# Mutations in a helical minibinder against a Caenorhabditis Rho-GAP domain-containing protein

The starting design is an 88-residue minibinder that lays two helices against a Rho-GAP domain-containing protein from Caenorhabditis.

Target sequence: MHHDTSKDHQKKKKLKLTRKSTRKMLGKWSRMNSENAEEDEVCEKIVLSKPQKLMGIRLSEAFSMDPSLDGIQIPSFFRIALDFIEEHGLAVEGIYRLSPPKNRLDELERRVNCIEPMIFADVHDATGIIKRFLRQIPEPIVPPEFELIAESCDCGLSTANHLTPQLYCQCGAVQTMRQSLNCMEPEKRTLFVYVFLHAQNVMRMEKENKMGLAALGLLLQTILEMSRKLVCFTIHAIRPIFDDPSCPPDSNFLIDNTVKIKK

Starting design: LDEDGKTPKEQEKDKKKEKEWFLKQIKRYGRASKEAGEFIVEKSNFIGDNGEELTEDELKEAKRFLRQSILKRMRANRMLDLLVKALE

Folding the sequences together gives this model.
């Protein structure tokens, strides 16, 4: 006598989803993945190893072509370059002021455009590709109202000559900047926040790297088209903004190096 | 000394740091490939278990998410191949 219950067993193990459970699952995956059909075409080109134009396009498009592995809304190569510098470069004298040989930087640019691994011979390769990328973004990153916010602050954040970690704003300007950041396009907000958190970490090591508010601040003014007052304000405000519990959920990433380096 | 003014000992320290960075990148993309594989399985099971009860739009979206996970895994694996070639 033969008894086969395997089809009935498989039927009983299947779980029906409600409409709410179905919507929840698809919503979960939507938050994890791009909604854009253009991303699928870009991914196919990347698999074929064909050159792309990632340098010099809109930031949101660059992120779509090269999404960070951890979902942070900046391009993967930029995230990886920051990781390298945070791990190996903060104490290097002349960081961001010095440049790699042009041929190495041109090869790194080719790797960025081909979506290939970032291979750095030294820290100046990593800072070099960051600077080149930022200079070539064809759109403003910084909202014009940030200049007014920095001008409105009377707490010394906009006029300090050095990074002054104990300096705090009590006039509400930091809160106003945080609110404006939350209204930005996600990629622009993330880039702005990560650049200034990283810049603060570099400036904290000024005794060793010789790149304080005066030197690195001038670079930021030029690359991001920001006034000196806005750069000074932002470098002091960015940590309180980032540490606020109401910030976006990316608050626990690698570049928080005030005490230790996280991987 | 080499042309950069580095002693043989300094040259070996630089090569060790570069190798450690390459291995770190291999681990990074290895983890990404593993994670993408897990999502391929999850999304495949969802479609297989629920496909007849999904609307046409829901099925299209689920298949799009599955395809994105497959492409994400293929991208990570391509990075691993390129990194291995760079290590020699």
């Amino acid at each position: 006598m033969h008894h086969d219950t395997s089809k009935d067993h498989q039927k009983k193990k299947k779980l029906k989803l409600t409409r709410k459970s179905t919507r929840k699952m698809l919503g979960k995956w939507s938050r994890m993945n791009s909604e854009n059909a253009e991303e699928d075409e870009v991914c196919e080109k990347i698999v074929l190893s064909k050159p792309q134009k990632l340098m010099g396009i809109r930031l949101s498009e660059a992120f779509s072509m090269d999404p960070s592995l951890d979902g942070i809304q900046i391009p993967s190569f930029f995230r990886i370059a920051l990781d390298f510098i945070e791990e190996h470069g903060l104490a290097v004298e002349g960081i961001y002021r010095l440049s790699p040989p042009k041929n190495r930087l041109d090869e790194l640019e080719r790797r960025v455009n081909c979506i290939e691994p970032m291979i750095f011979a030294d820290v100046h390769d990593a800072t070099g590709i960051i600077k080149r990328f930022l200079r070539q973004i064809p759109e403003p990153i910084v909202p014009p109202e940030f200049e007014l916010i920095a001008e409105s602050c009377d707490c010394g954040l906009s006029t300090a000559n050095h990074l002054t970690p104990q300096l705090y704003c009590q006039c509400g300007a930091v809160q106003t900047m945080r609110q404006s950041l939350n209204c930005m396009e996600p990629e622009k907000r993330t880039l702005f926040v990560y650049v200034f958190l990283h810049a603060q970490n570099v400036m904290r090591m000024e005794k060793e790297n010789k790149m304080g508010l005066a030197a690195l601040g001038l670079l930021l003014q030029t690359i991001l088209e920001m006034s000196r007052k806005l750069v000074c304000f932002t470098i002091h405000a960015i940590r309180p903004i980032f540490d606020d519990p109401s910030c976006p959920p990316d608050s626990n990433f690698l570049i928080d190096n005030t005490v230790k380096i996280k991987k | 000394l080499d042309e950069d003014g580095k002693t043989p000992k300094e040259q070996e320290k630089d090569k060790k740091k570069e190798k450690e960075w390459f291995l770190k990148q291999i681990k990074r993309y290895g983890r990404a490939s593993k994670e993408a594989g897990e999502f391929i399985v999850e999304k495949s099971n969802f479609i297989g278990d629920n496909g007849e009860e999904l609307t046409e739009d829901e099925l299209k979206e689920a298949k799009r998410f599955l395809r994105q996970s497959i492409l994400k895994r293929m991208r990570a694996n391509r990075m691993l191949d390129l990194l291995v070639k760079a290590l020699e």

On binder helix 1, W21 rests on a hydrophobic patch formed by target I80, F84 and F120, while K24 and R28 form salt bridges with target E87 and D83. Farther along, binder F46 joins F65 of helix 2 against target L26 and W29. Helix 2 then passes target V47 and ends against target P117. All structures and binding outcomes described here are computational predictions, not measurements.

## Trial 1: Q25→L

Q25→L, in helix 1, is predicted to be strongly deleterious relative to the starting design, which remains the current lead. The glutamine only grazes target I80, yet with leucine the binder cannot be placed reliably. So slight a contact does not explain the loss.

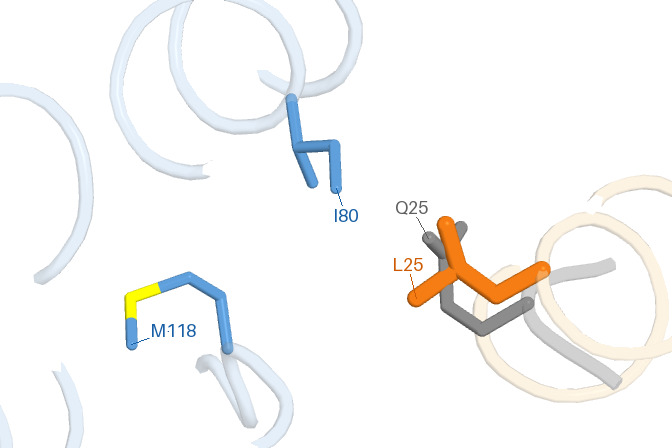
Q25→L overlaid on the earlier pose near target I80 and M118, with the old side chain gray, the new one orange and target residues blue. Only one of the repeated predictions is pictured each time, with dashes for its possible hydrogen bonds; the text counts only contacts that most of the models share.

## Trial 2: K17→I

The helix 1 mutation K17→I is predicted to be strongly beneficial and is carried forward. Lysine makes only marginal contact with target H88, whereas isoleucine packs against both F84 and H88. Nearby, binder E18 gains contact with target F120, and binder W21 with target I119. The branched hydrocarbon probably suits this aromatic surface better than a flexible, charged side chain.

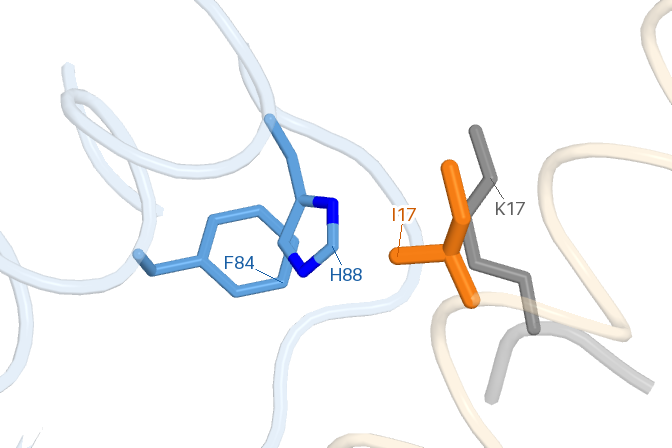
K17→I beside target F84 and H88.

## Trial 3: Q25→L

Repeated on the current lead, Q25→L is again predicted to be strongly deleterious. Here the glutamine lies against target I119, and the leucine variant has no dependable binding geometry. Because the two residues are similar in size, the polar amide may be what matters.

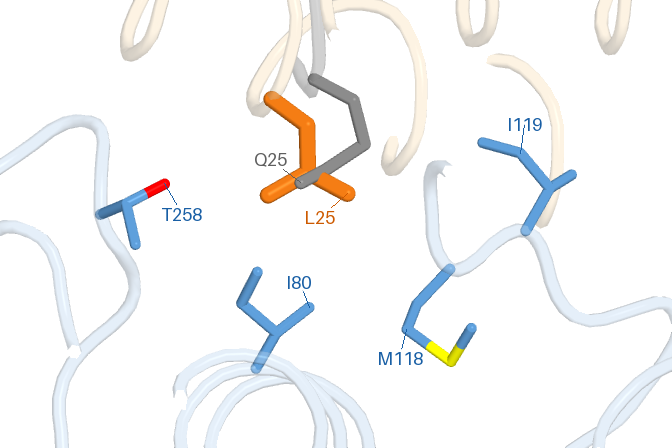
Q25→L overlaid on the earlier pose, with target I80, M118, I119 and T258.

## Trial 4: L82→N

Near the end of helix 2, L82→N is predicted to be deleterious. Asparagine retains leucine's contacts with target E116 and P117 and adds a hydrogen bond to target R111. That bond apparently does not make up for the smaller nonpolar surface or asparagine's lower helix propensity.

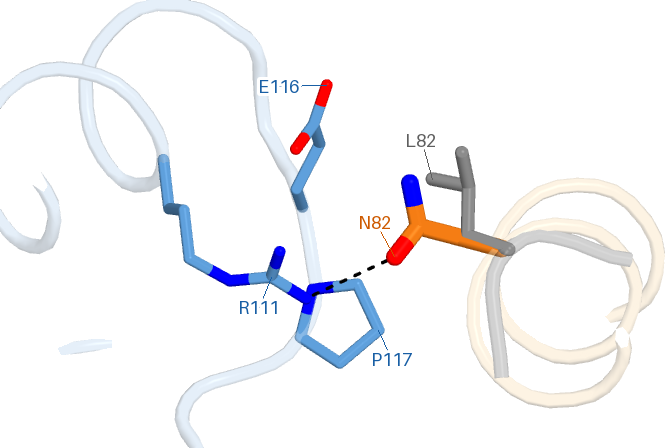
L82→N with target R111, E116 and P117.

## Trial 5: Q68→H

The prediction for Q68→H, in helix 2, is neutral, and the current lead stands. Glutamine packs against target D40 and hydrogen-bonds to it. Histidine preserves the hydrogen bond, which may make the exchange a conservative one.

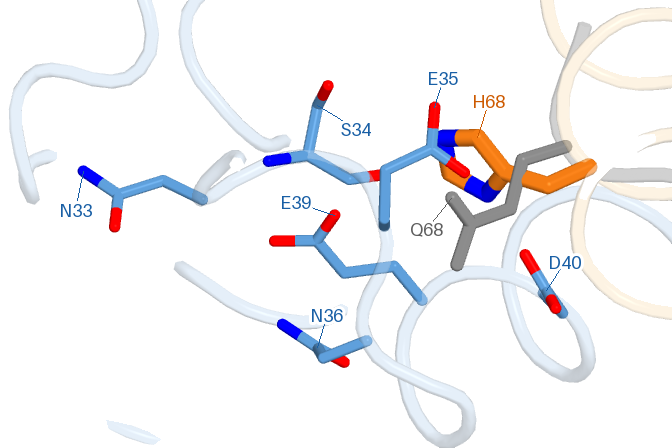
Q68→H near target N33, E35 and D40.

## Trial 6: R78→V

R78→V, also in helix 2, is predicted to be strongly deleterious. Arginine hydrogen-bonds to the backbone of target C114 and I115, while the valine variant cannot be positioned with confidence. Valine's short side chain has no donor groups, so it probably removes an anchor.

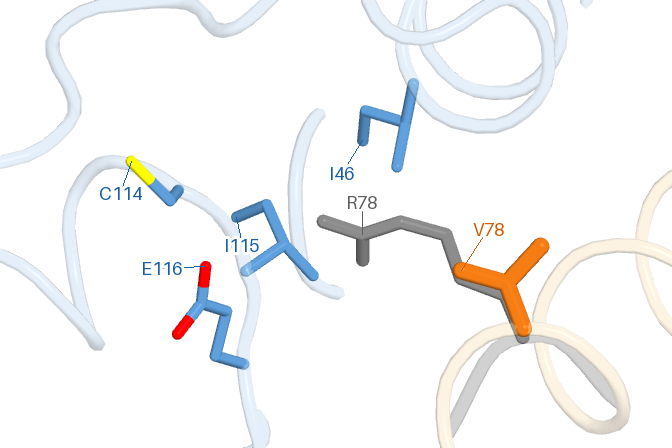
R78→V overlaid on the earlier pose, with target I46, C114, I115 and E116.

## Trial 7: R75→F

A strongly deleterious effect is predicted for R75→F in helix 2. Arginine rests against target P67, but phenylalanine only brushes target V47. The binder shifts, separating its W21 from target F120 and its F39 from target M32. A rigid ring seems unable to replace the long, charged side chain beside this target loop.

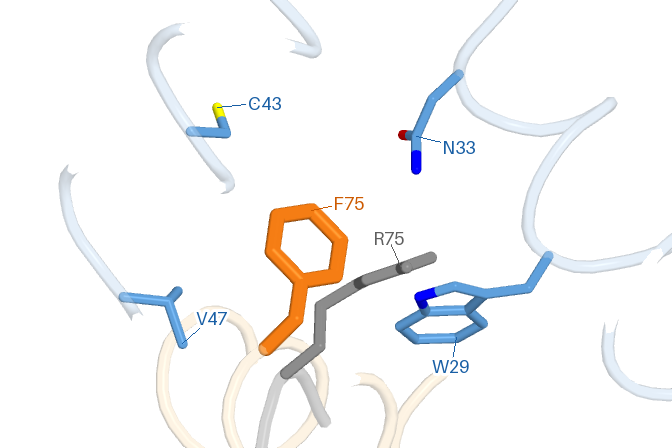
R75→F with the earlier binder overlaid on the new pose, near target W29, N33, C43 and V47.

## Trial 8: F22→I

In helix 1, F22→I is predicted to be beneficial, and it joins K17→I in the current lead. Both side chains pack against target I119. Binder Q25 loses its contact with that residue, and binder R28 its contact with target I80. The smaller side chain may fit more comfortably, although the contacts alone do not explain the gain.

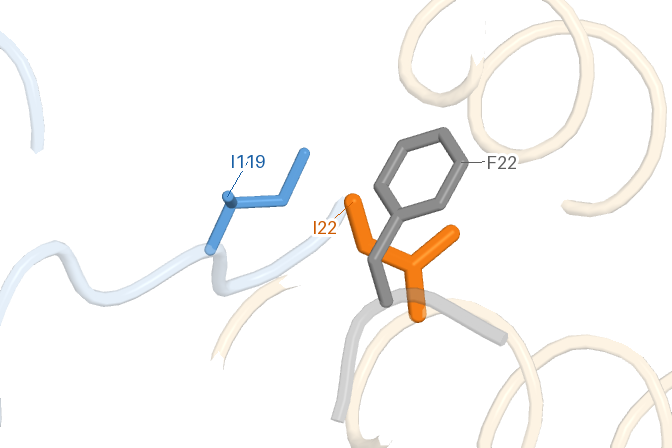
F22→I beside target I119.

## Trial 9: N50→H

N50→H, late in helix 1, is predicted to be neutral and is not retained. Asparagine touches and hydrogen-bonds to target T18, whereas histidine lies against target L17. The exchange appears to be roughly even.

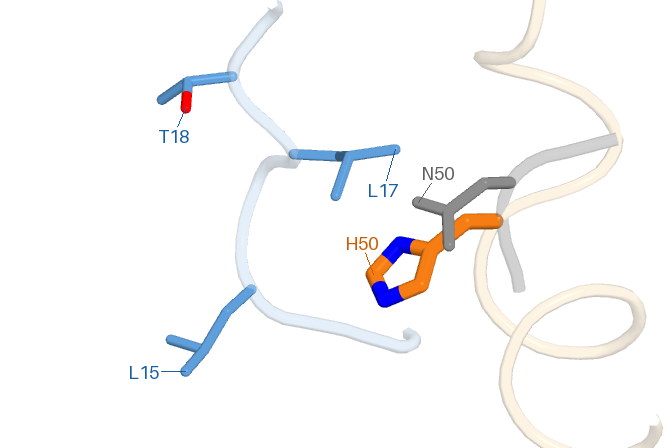
N50→H with target L15, L17 and T18.

## Trial 10: R31→K

The charge-preserving mutation R31→K is predicted to be neutral. Neither residue makes a persistent target contact from this helix 1 position. Elsewhere, binder R78 loses a hydrogen bond to target S49 at no evident cost.

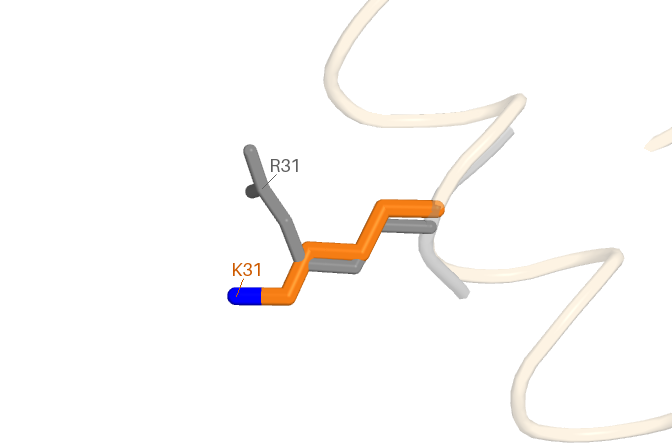
R31→K, with no target residue close enough to be drawn.

## Trial 11: M74→Y

For M74→Y, in helix 2, the predicted effect is neutral. Tyrosine packs against target V47 as methionine does, suggesting that either supplies enough nonpolar surface. Neighboring binder R75 trades a salt bridge with target D66 for packing against target P67.

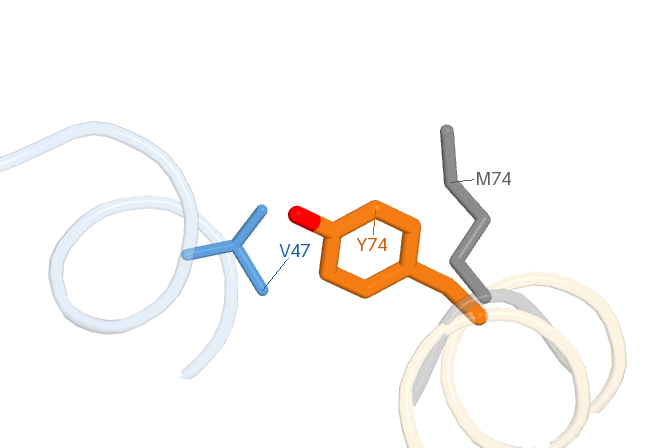
M74→Y beside target V47.

## Trial 12: K43→L

K43→L, in helix 1, is predicted to be neutral. Both residues lie against target W29, so leucine probably stands in for the aliphatic part of lysine. Binder E42 and N50 lose their hydrogen bonds to target W29 and T18, respectively.

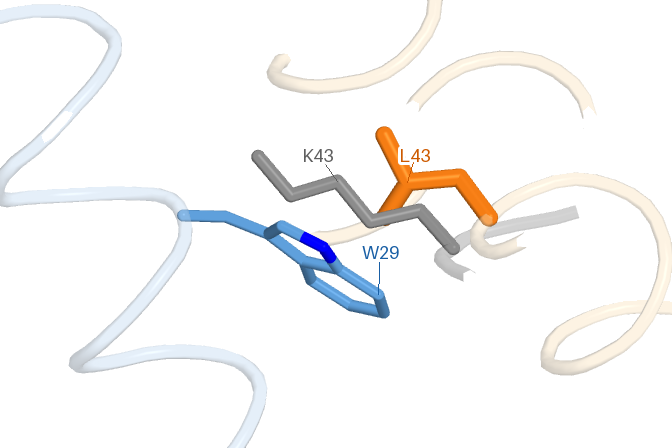
K43→L beside target W29.

## Trial 13: Q68→H

With F22→I now present, Q68→H is again predicted to be neutral. In this background glutamine hydrogen-bonds to target N33, while histidine bonds to target D40 and touches E35. One polar partner seems to serve about as well as another.

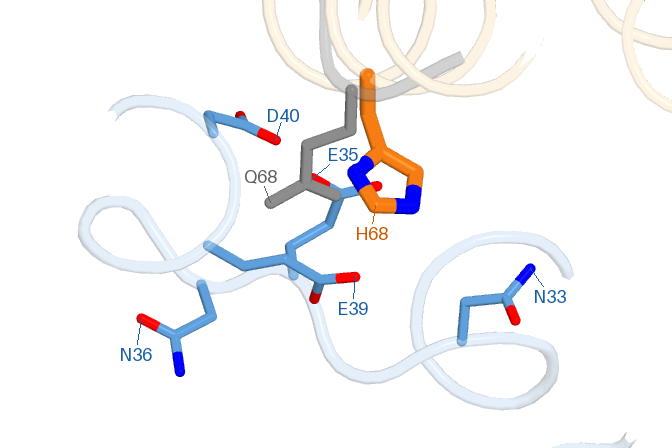
Q68→H with target N33, E35, N36, E39 and D40.

## Trial 14: T55→Y

In the loop between the binder helices, T55→Y is predicted to be neutral. Tyrosine packs against target R19, which threonine scarcely reaches. Any gain may be offset by lost polar contacts, including the salt bridge between binder R75 and target D66.

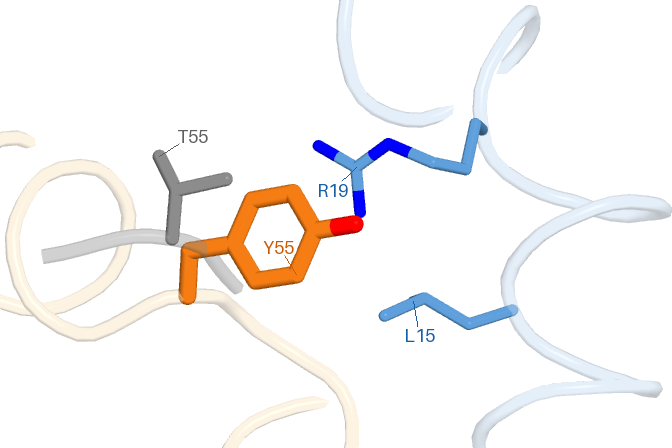
T55→Y near target L15 and R19.

## Trial 15: E18→R

The charge reversal E18→R, in helix 1, has a neutral predicted effect. Both side chains contact target I119, presumably through their methylene groups, which would make the sign of the charge unimportant.

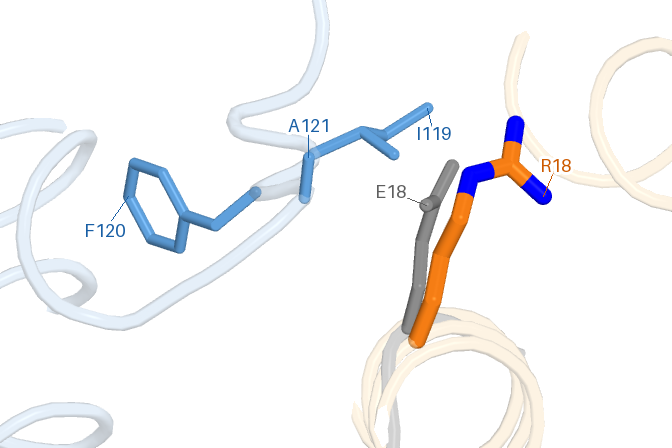
E18→R with target I119, F120 and A121.

## Trial 16: F39→W

F39→W, in helix 1, is predicted to be neutral. The larger ring keeps phenylalanine's contact with target M32 and also reaches target K28. Binder E42, however, loses its packing and hydrogen bond with target W29, possibly cancelling the addition.

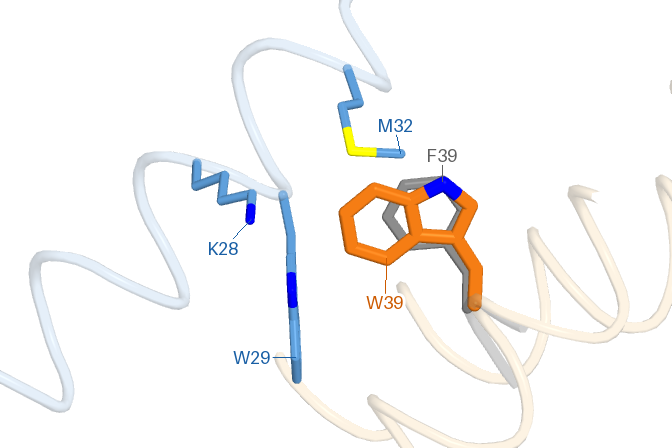
F39→W with target K28, W29 and M32.

## Trial 17: Q68→E

A neutral outcome is predicted for Q68→E in helix 2. Glutamate loses glutamine's hydrogen bond to target N33 and finds no stable partner, perhaps because the nearby surface is acidic. The binder shifts, and its F39 and E42 give up contacts with target M32 and W29. New contacts from binder Y29 to target S76 and I80 may compensate.

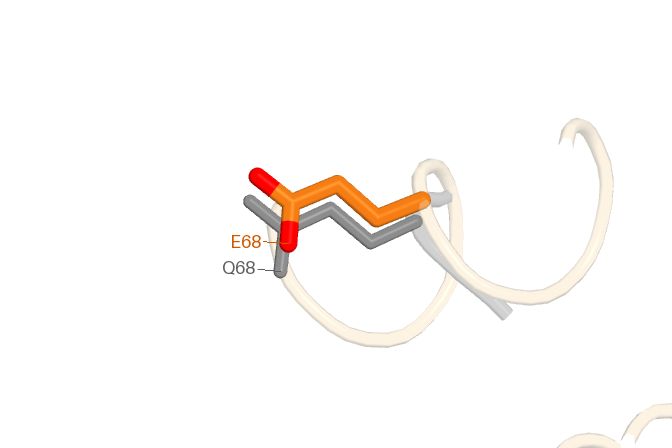
Q68→E with the earlier binder overlaid on the new pose and no target residue close enough to be drawn.

## Final design: K17→I/F22→I

The best design of the series carries K17→I/F22→I. It is predicted to bind far better than the starting design, and its interface is modelled with confidence.

Final design: LDEDGKTPKEQEKDKKIEKEWILKQIKRYGRASKEAGEFIVEKSNFIGDNGEELTEDELKEAKRFLRQSILKRMRANRMLDLLVKALE

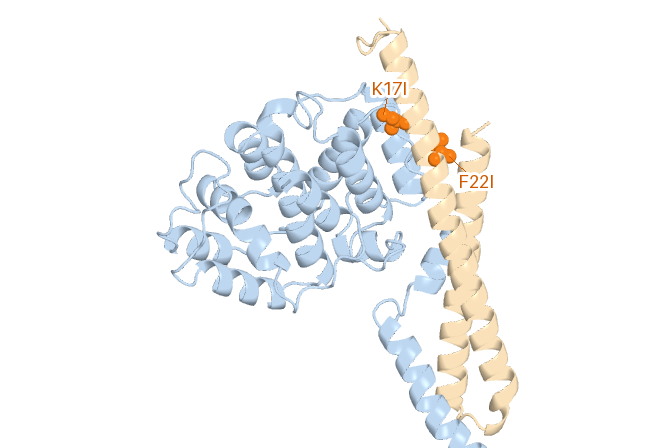
The whole final complex, with the target pale blue, the binder pale orange and the K17→I/F22→I side chains as orange spheres.

The predictions favor hydrophobic coverage of the target surface formed by I80, F84, H88, I119 and F120. Binder W21 sits at its center, and isoleucine is preferred over lysine at binder position 17 and over phenylalanine at 22. At binder position 82, leucine suits target P117 better than asparagine does.

They also favor keeping the polar binder residues Q25, R75 and R78. In the final model, Q25 hydrogen-bonds to the target backbone at M118, R75 does so at P67 while pairing with target D66, and R78 engages the target backbone at C114 and I115. The hydrophobic replacements tried at these positions carry the largest predicted penalties and are the main changes to avoid.

Binder F46 and F65 cover the target helix bearing W29, but neither is varied here. Binder positions 18, 31, 39, 43, 50, 55, 68 and 74 tolerate the mutations tried without predicted gain. Overall, the predictions favor compact nonpolar side chains around binder W21, with hydrogen-bond donors preserved where the target exposes its backbone.